Point mutations in a minibinder against a molybdate-binding protein

A helix-borne histidine, its ring able both to pack and to hydrogen-bond, is the most distinctive residue of the site examined here. The target is a molybdate ABC transporter substrate-binding protein from Pseudomonadota, and the binder has 63 residues. Every structure and binding outcome below comes from computation rather than experiment.

Target sequence: MRPWLALCLTLLALPLRAETVTVAAAANLKFALEQIATDFEHSSGHKLRLSFGSSGNFATQLSHGAPFELFLSADEAYVLRLRQQGITDNDGVVYAYGRLALVAAKDSPLQLDDNLDGLKQLLTSGQLQRFAIANPELAPYGERARTLLEQKGLWQALQPKLVLGENVSQAAQFALGGSAQGGIVALSLSQAPAFKQRARVLALPLSSHAPLAQRMVLLPGAGRGAQAFYAYLQSEPARSTFADFGFALPEQP

Starting binder sequence: KKWKALKGDLSDLLNMSLEEIKEKFSDEYYIEESYIPFDGKDKLFIFLIHKENNESYTFYKEI

Backbone model:
Amino acid sequence: MRPWLALCLTLLALPLRAETVTVAAAANLKFALEQIATDFEHSSGHKLRLSFGSSGNFATQLSHGAPFELFLSADEAYVLRLRQQGITDNDGVVYAYGRLALVAAKDSPLQLDDNLDGLKQLLTSGQLQRFAIANPELAPYGERARTLLEQKGLWQALQPKLVLGENVSQAAQFALGGSAQGGIVALSLSQAPAFKQRARVLALPLSSHAPLAQRMVLLPGAGRGAQAFYAYLQSEPARSTFADFGFALPEQP
Amino acid sequence: KKWKALKGDLSDLLNMSLEEIKEKFSDEYYIEESYIPFDGKDKLFIFLIHKENNESYTFYKEI
Repeated sequence: MRPWLALCLTLLALPLRAETVTVAAAANLKFALEQIATDFEHSSGHKLRLSFGSSGNFATQLSHGAPFELFLSADEAYVLRLRQQGITDNDGVVYAYGRLALVAAKDSPLQLDDNLDGLKQLLTSGQLQRFAIANPELAPYGERARTLLEQKGLWQALQPKLVLGENVSQAAQFALGGSAQGGIVALSLSQAPAFKQRARVLALPLSSHAPLAQRMVLLPGAGRGAQAFYAYLQSEPARSTFADFGFALPEQP
Repeated sequence: KKWKALKGDLSDLLNMSLEEIKEKFSDEYYIEESYIPFDGKDKLFIFLIHKENNESYTFYKEI
């Protein structure tokens, strides 16, 4: 047998190395994306490692060399800024539109309503101890919550009572904590069965905030698994799961 | 386990514990930690971002 032919057969027989696809994902995606990822891993055979946090923190980490392959931002502005900085070589795509929810533990005295009148009542009566939002400087859902509170004339009086989560998932936990009467968080987090068992949830009107256009982007050098997951996130099964968790969907091309 | 450099050259930290790094550098740097899969395994990453000039260093180590 020629040495060259044996070498070619040896190279063809080399096992493919298992790779973990590394994903930076906005915290509001926790439950929807875990379900989508489970379905994708089952159908594709790829493995995913999802890191959840604030989109602002991930954008900062990516600008400083964090080795994520795929970024799912809660606000497209972070993706487009990374593009302007030359960190990515493409604009990515909007995969979903997010929505705010007003939430409270089942035994909270907070009345849930679209105009935040129940919150105003607790605040003016002196009965509000704590109210949870994500940090407006780091998390898109926190910024939208601040803007809504400003529009309702509640922001300044509420500031001494705020409990800030580092991301919206932490804010959702704080909103149901014993000292808090509620919070404004992501509708997607509040749609999880375990959350609904502990909480009352009101989806706030879409008119309550500027659109949360959630955009994703592949980082330079993303492997085949990341490219496959990026495509899968745009598939009908993934879109159906986003809708089940209260996201609105972008138009299909 | 020793830190490995992914970005930048700050050789003084390579033999420090995470707590020593925080004590020495947190006055001048924002220090962020993350568990990120890299090179087939989960690693602990740290990002040191200089507060005044945004110069940055990225290191990781085996867990």

Each mutant is made from, and compared with, the working design, meaning the best binder so far. All mutations are in the binder.

(1) Leucine in place of Ile36, in strand 2, gives a weaker binder than the starting design by the model's reckoning. Neither can be placed on the target with confidence, so contacts cannot explain the difference.

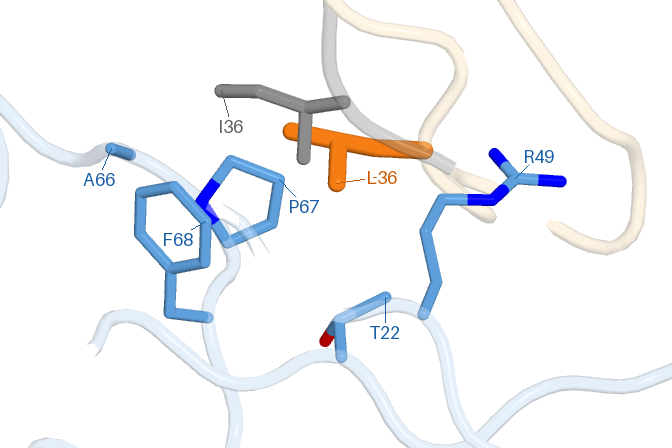
Leucine in place of Ile36 near target Thr22, Pro67 and Phe68, with the old side chain gray, the new one orange and target residues blue. Only one of the repeated predictions is pictured each time, with dashes for its possible hydrogen bonds; the discussion ignores those that don't recur across predictions.

(2) Glutamate in place of Pro37, in strand 2, seems to hurt predicted binding. A rigid ring gives way to a flexible acid, but with no reliable pose before or after, the cause stays open.

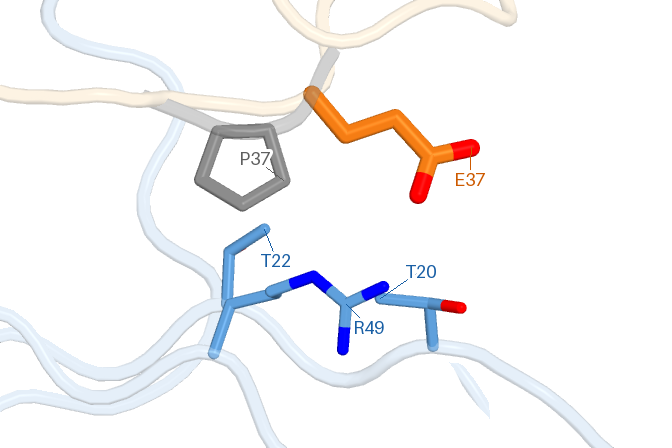
Glutamate in place of Pro37, with target Thr20, Thr22 and Arg49.

(3) Serine in place of Phe45, in strand 3, is predicted to reduce affinity. Losing a large nonpolar surface may be the cost, although the binding mode is uncertain in both forms.

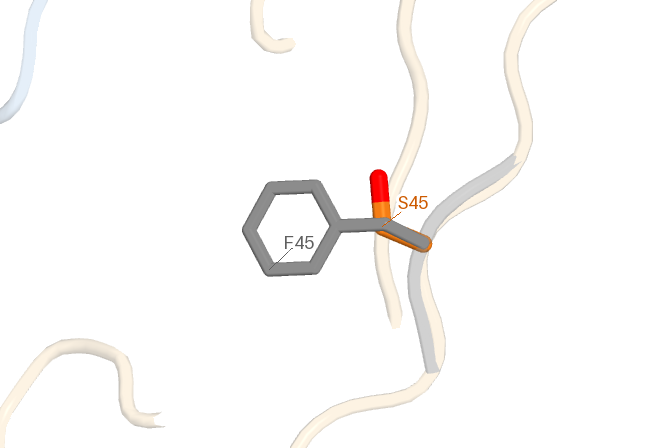
Serine in place of Phe45, with no target residue near enough to draw.

(4) Tryptophan in place of Ile36 is modelled as a probable impairment. The bulky indole, like leucine earlier, leaves the binder without a defined position, and no contact accounts for the loss.

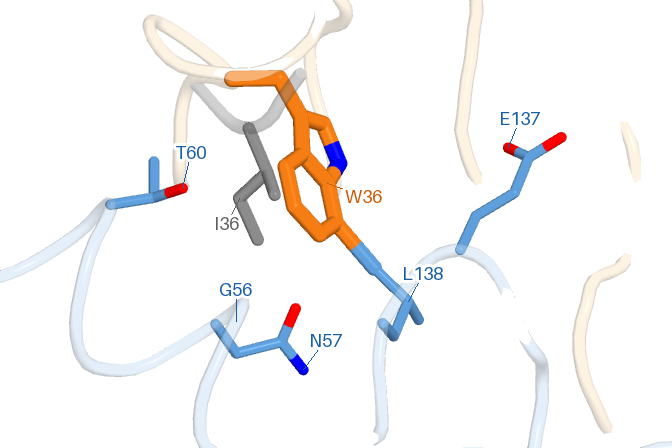
Tryptophan in place of Ile36, with target Asn57, Thr60 and Leu138.

(5) The mutant with leucine in place of Phe47, in strand 3, is expected to bind about equally well. The position stays hydrophobic and the placement stays unresolved. The starting sequence remains the working design.

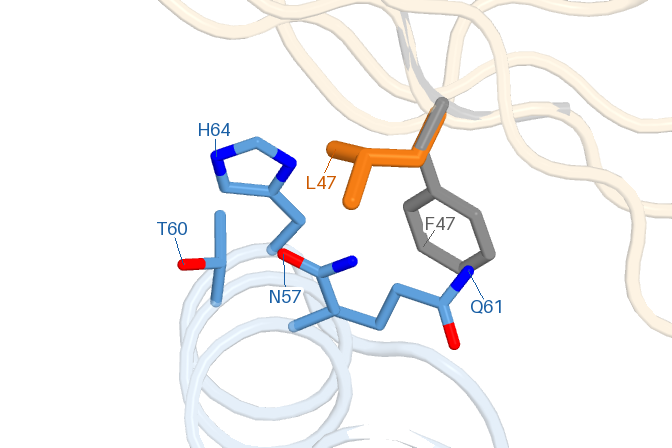
Leucine in place of Phe47, with target Asn57, Thr60, Gln61 and His64.

(6) Tyrosine in place of Phe38, in strand 2, makes about as good a binder as the working design, by the model's reckoning. This mutant does acquire a defined pose, with the tyrosine against target Pro67, but that brings no clear advantage and the mutation is not kept.

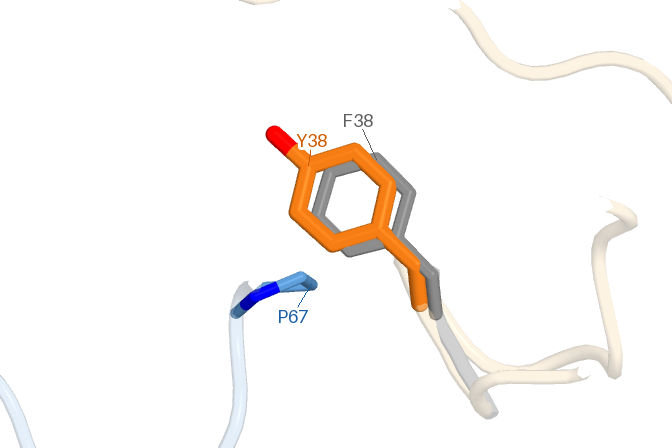
Tyrosine in place of Phe38, with target Pro67.

(7) Histidine in place of Lys7, in strand 1, seems to help predicted binding greatly. Whereas the lysine form has no settled placement, the histidine rests against target His64. A compact, mostly neutral ring plausibly suits that imidazole better than a long, charged chain does. This mutant becomes the working design.

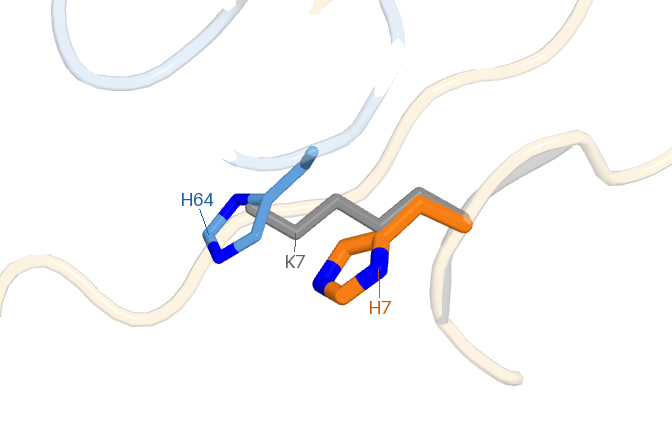
Histidine in place of Lys7, with target His64.

(8) Glutamine in place of Asp42, in strand 3, is predicted to reduce affinity sharply. The aspartate forms a salt bridge with target Arg49, and the mutant no longer docks reliably. A neutral amide can hydrogen-bond but cannot pair charges, which suggests that the negative charge matters here.

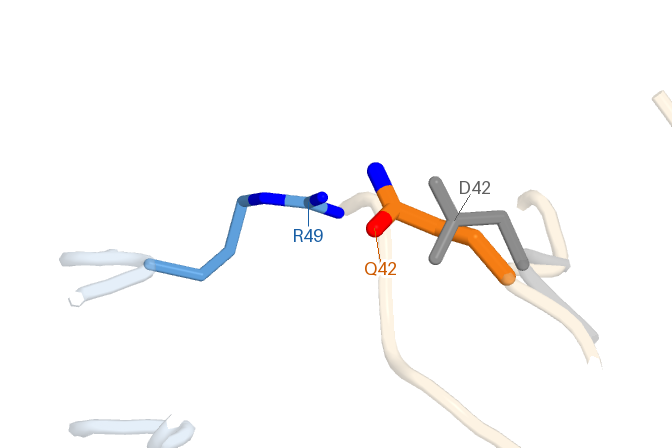
Glutamine in place of Asp42, with target Arg49.

(9) Serine in place of Phe47 is computed to be a probable impairment. The phenyl ring lies against target Gln61 and Ala66, whereas serine hydrogen-bonds to target Asn57 and Gln61. Elsewhere, binder Leu6 gains packing with target His64 and Ala66, binder Tyr30 trades target Asn135 and Glu166 for Glu137, and binder Glu32 loses a hydrogen bond to target Gln61. The new contacts apparently do not repay those lost. Leucine's neutral result, though in an earlier background, also fits a preference for nonpolar bulk.

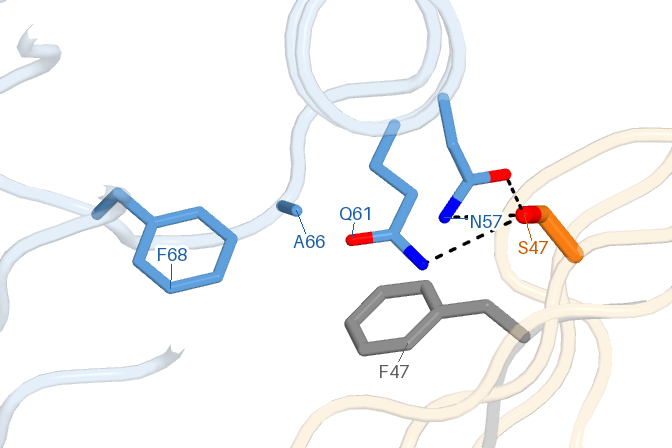
Serine in place of Phe47, with target Asn57, Gln61, Ala66 and Phe68.

(10) The mutant with alanine in place of Tyr35, in strand 2, is expected to bind worse. Both residues make a backbone hydrogen bond to target Arg49 and pack against it, so the contacts do not explain the result. A methyl group may simply cover less of the arginine.

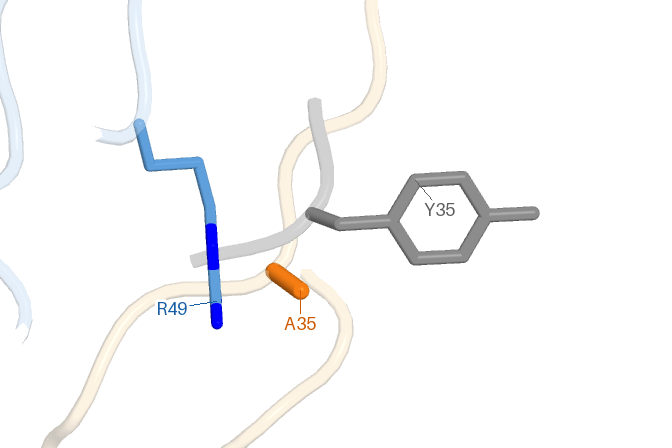
Alanine in place of Tyr35, with target Arg49.

(11) Threonine in place of Pro37 gives a far weaker binder, by the model's reckoning. Proline sits against target Thr20 and Thr22, and without it the pose becomes uncertain. Since glutamate also fares poorly here, the ring's shape or its restraint of the backbone may be important.

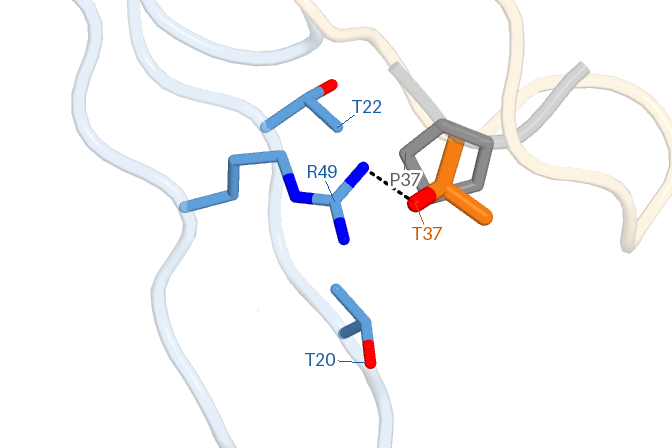
Threonine in place of Pro37, with target Thr20, Thr22 and Arg49.

(12) Methionine in place of Leu6, in strand 1, seems to hurt modelled binding. Both side chains touch target Gly65, so no lost partner explains this. Branched leucine may fit against the glycine backbone more snugly than the longer, more flexible methionine.

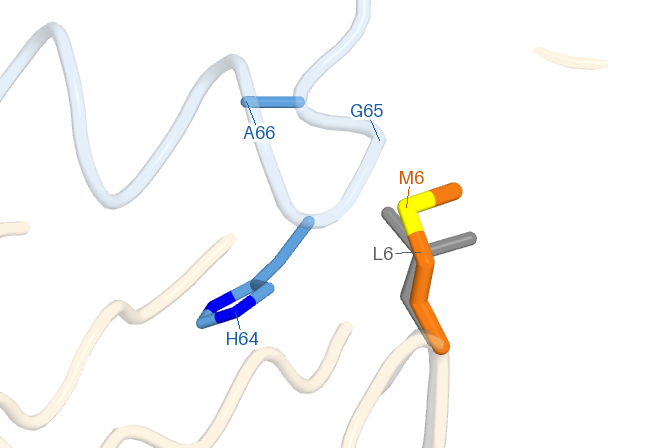
Methionine in place of Leu6, with target His64, Gly65 and Ala66.

(13) Leucine in place of His7 is predicted to reduce affinity greatly. The histidine meets target His64, while the leucine mutant cannot be positioned with confidence. As neither lysine nor leucine matches histidine, a flat, polar ring appears to offer something these chains lack.

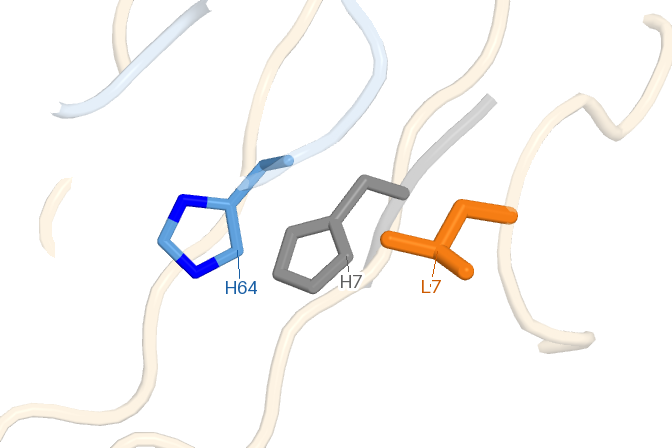
Leucine in place of His7, with target His64.

(14) Phenylalanine in place of Leu6 is modelled as a probable severe impairment. Leucine's contact with target Gly65 gives way to an undefined binding mode, perhaps because a rigid ring is hard to accommodate so close to the target loop.

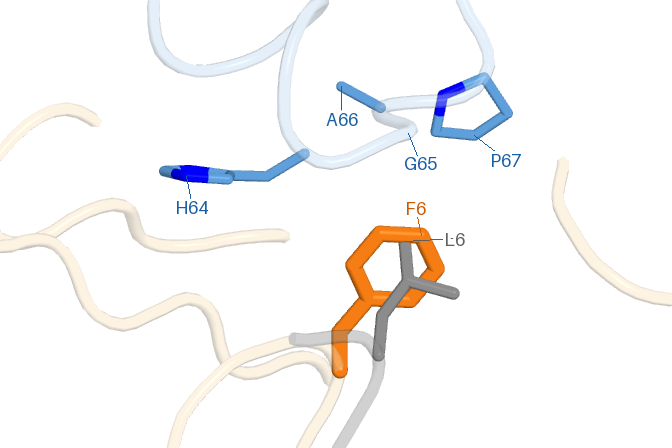
Phenylalanine in place of Leu6, with target His64, Gly65, Ala66 and Pro67.

(15) The mutant with histidine in place of Leu6 is expected to bind far worse. Again the arrangement that sets leucine against target Gly65 has no dependable successor. Both rings cost more than methionine does, suggesting that this position prefers an aliphatic shape. The working design still carries only the His7 mutation.

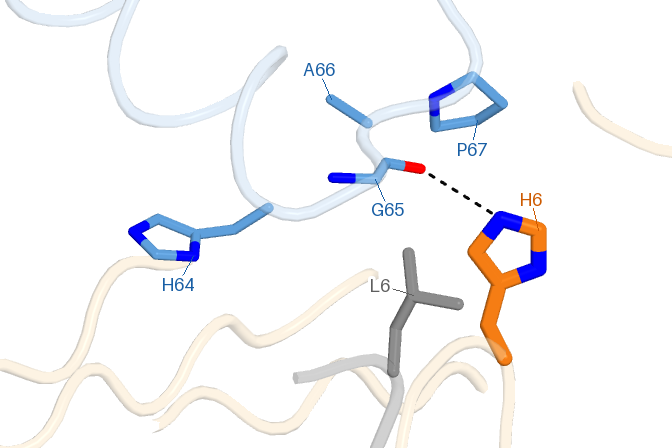
Histidine in place of Leu6, with target His64, Gly65, Ala66 and Pro67.

(16) Arginine in place of Asn54, in strand 4, gives a far stronger binder, by the model's reckoning. Asparagine has no consistent partner on the target, whereas arginine hydrogen-bonds to Asn57 and Thr60 on a target helix. Its length and multiple donor groups probably bridge a gap that asparagine cannot. Binder Ser34 and Phe47 also gain contact with target Phe68. The mutation joins the working design.

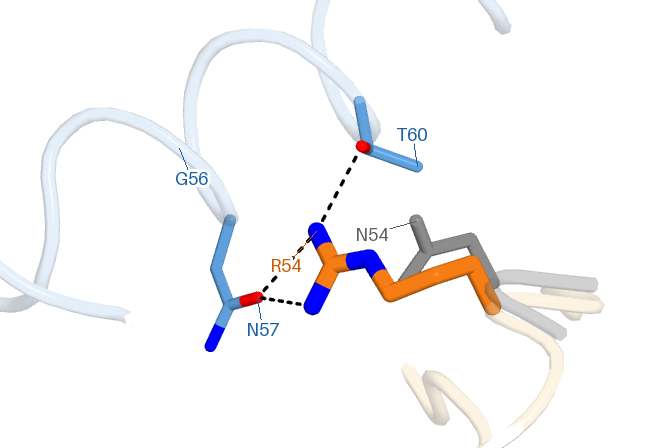
Arginine in place of Asn54, with target Gly56, Asn57 and Thr60.

(17) Phenylalanine in place of Arg54 seems to hurt predicted binding badly. The ring cannot make arginine's hydrogen bonds to target Asn57 and Thr60, and lies against target Glu137 and Leu138 instead. Binder Ser34 and Ile49 lose their respective contacts with target Phe68 and Thr60, and binder Glu32 comes near the like charge of target Glu166. Bulk alone appears to be no substitute for long-reaching donors, and Arg54 stays.

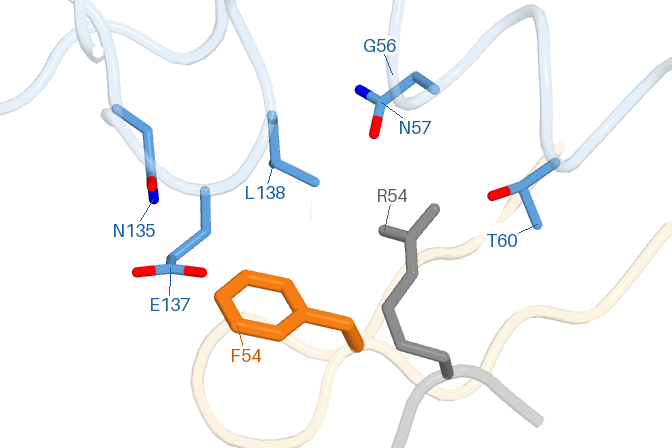
Phenylalanine in place of Arg54, with target Asn57, Thr60, Glu137 and Leu138.

(18) Aspartate in place of Glu32, in strand 2, is predicted to enhance affinity. In the working design glutamate only grazes target Gln61, while aspartate hydrogen-bonds to it. The charge is unchanged, so the shorter chain likely holds its carboxylate in a better position. Binder Arg54 also gains a hydrogen bond to the backbone of target Gly56. The mutation is kept.

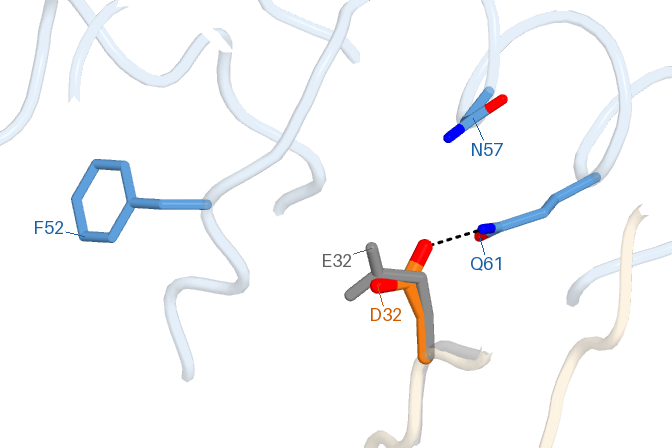
Aspartate in place of Glu32, with target Phe52, Asn57 and Gln61.

The best design overall combines His7, Asp32 and Arg54. It is predicted to bind far better than the starting design, and its interface is modelled with confidence.

Final binder sequence: KKWKALHGDLSDLLNMSLEEIKEKFSDEYYIDESYIPFDGKDKLFIFLIHKENRESYTFYKEI

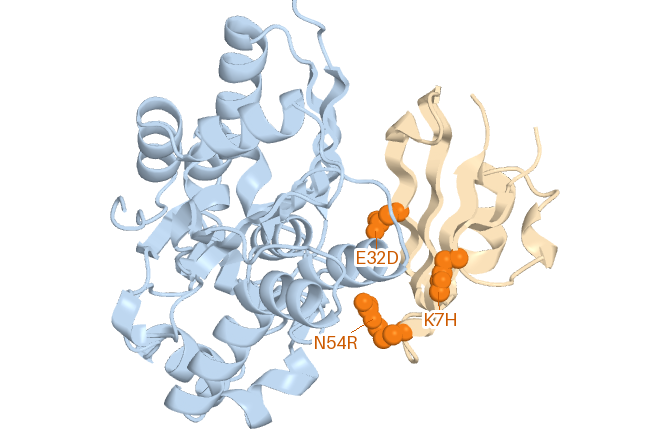
The final complex, with the target pale blue, the binder pale orange and the side chains that differ from the start as orange spheres.

Against this target, the predictions favor well-fitted polar groups along the helical stretch from Gly56 to His64. The binder supplies a histidine ring at position 7 for target His64, a long hydrogen-bond donor at 54 for target Gly56, Asn57 and Thr60, and a short acid at 32 for target Gln61. Along the target's strands, they favor an acid at binder position 42 and tyrosine at 35, both facing Arg49, with proline at 37 against Thr22.

The target loop from Gly65 to Phe68 is met mostly by nonpolar side chains, namely binder Leu6, Ile36, Phe38, Phe45 and Phe47. Tyrosine at 38 and leucine at 47 appear tolerated, although these results, like those at 36 and 45, come from a parent with no defined pose. The predictions disfavor rings or methionine at 6, lysine or leucine at 7, alanine at 35, leucine or tryptophan at 36, glutamate or threonine at 37, loss of the charge at 42, serine at 45 or 47, and phenylalanine at 54.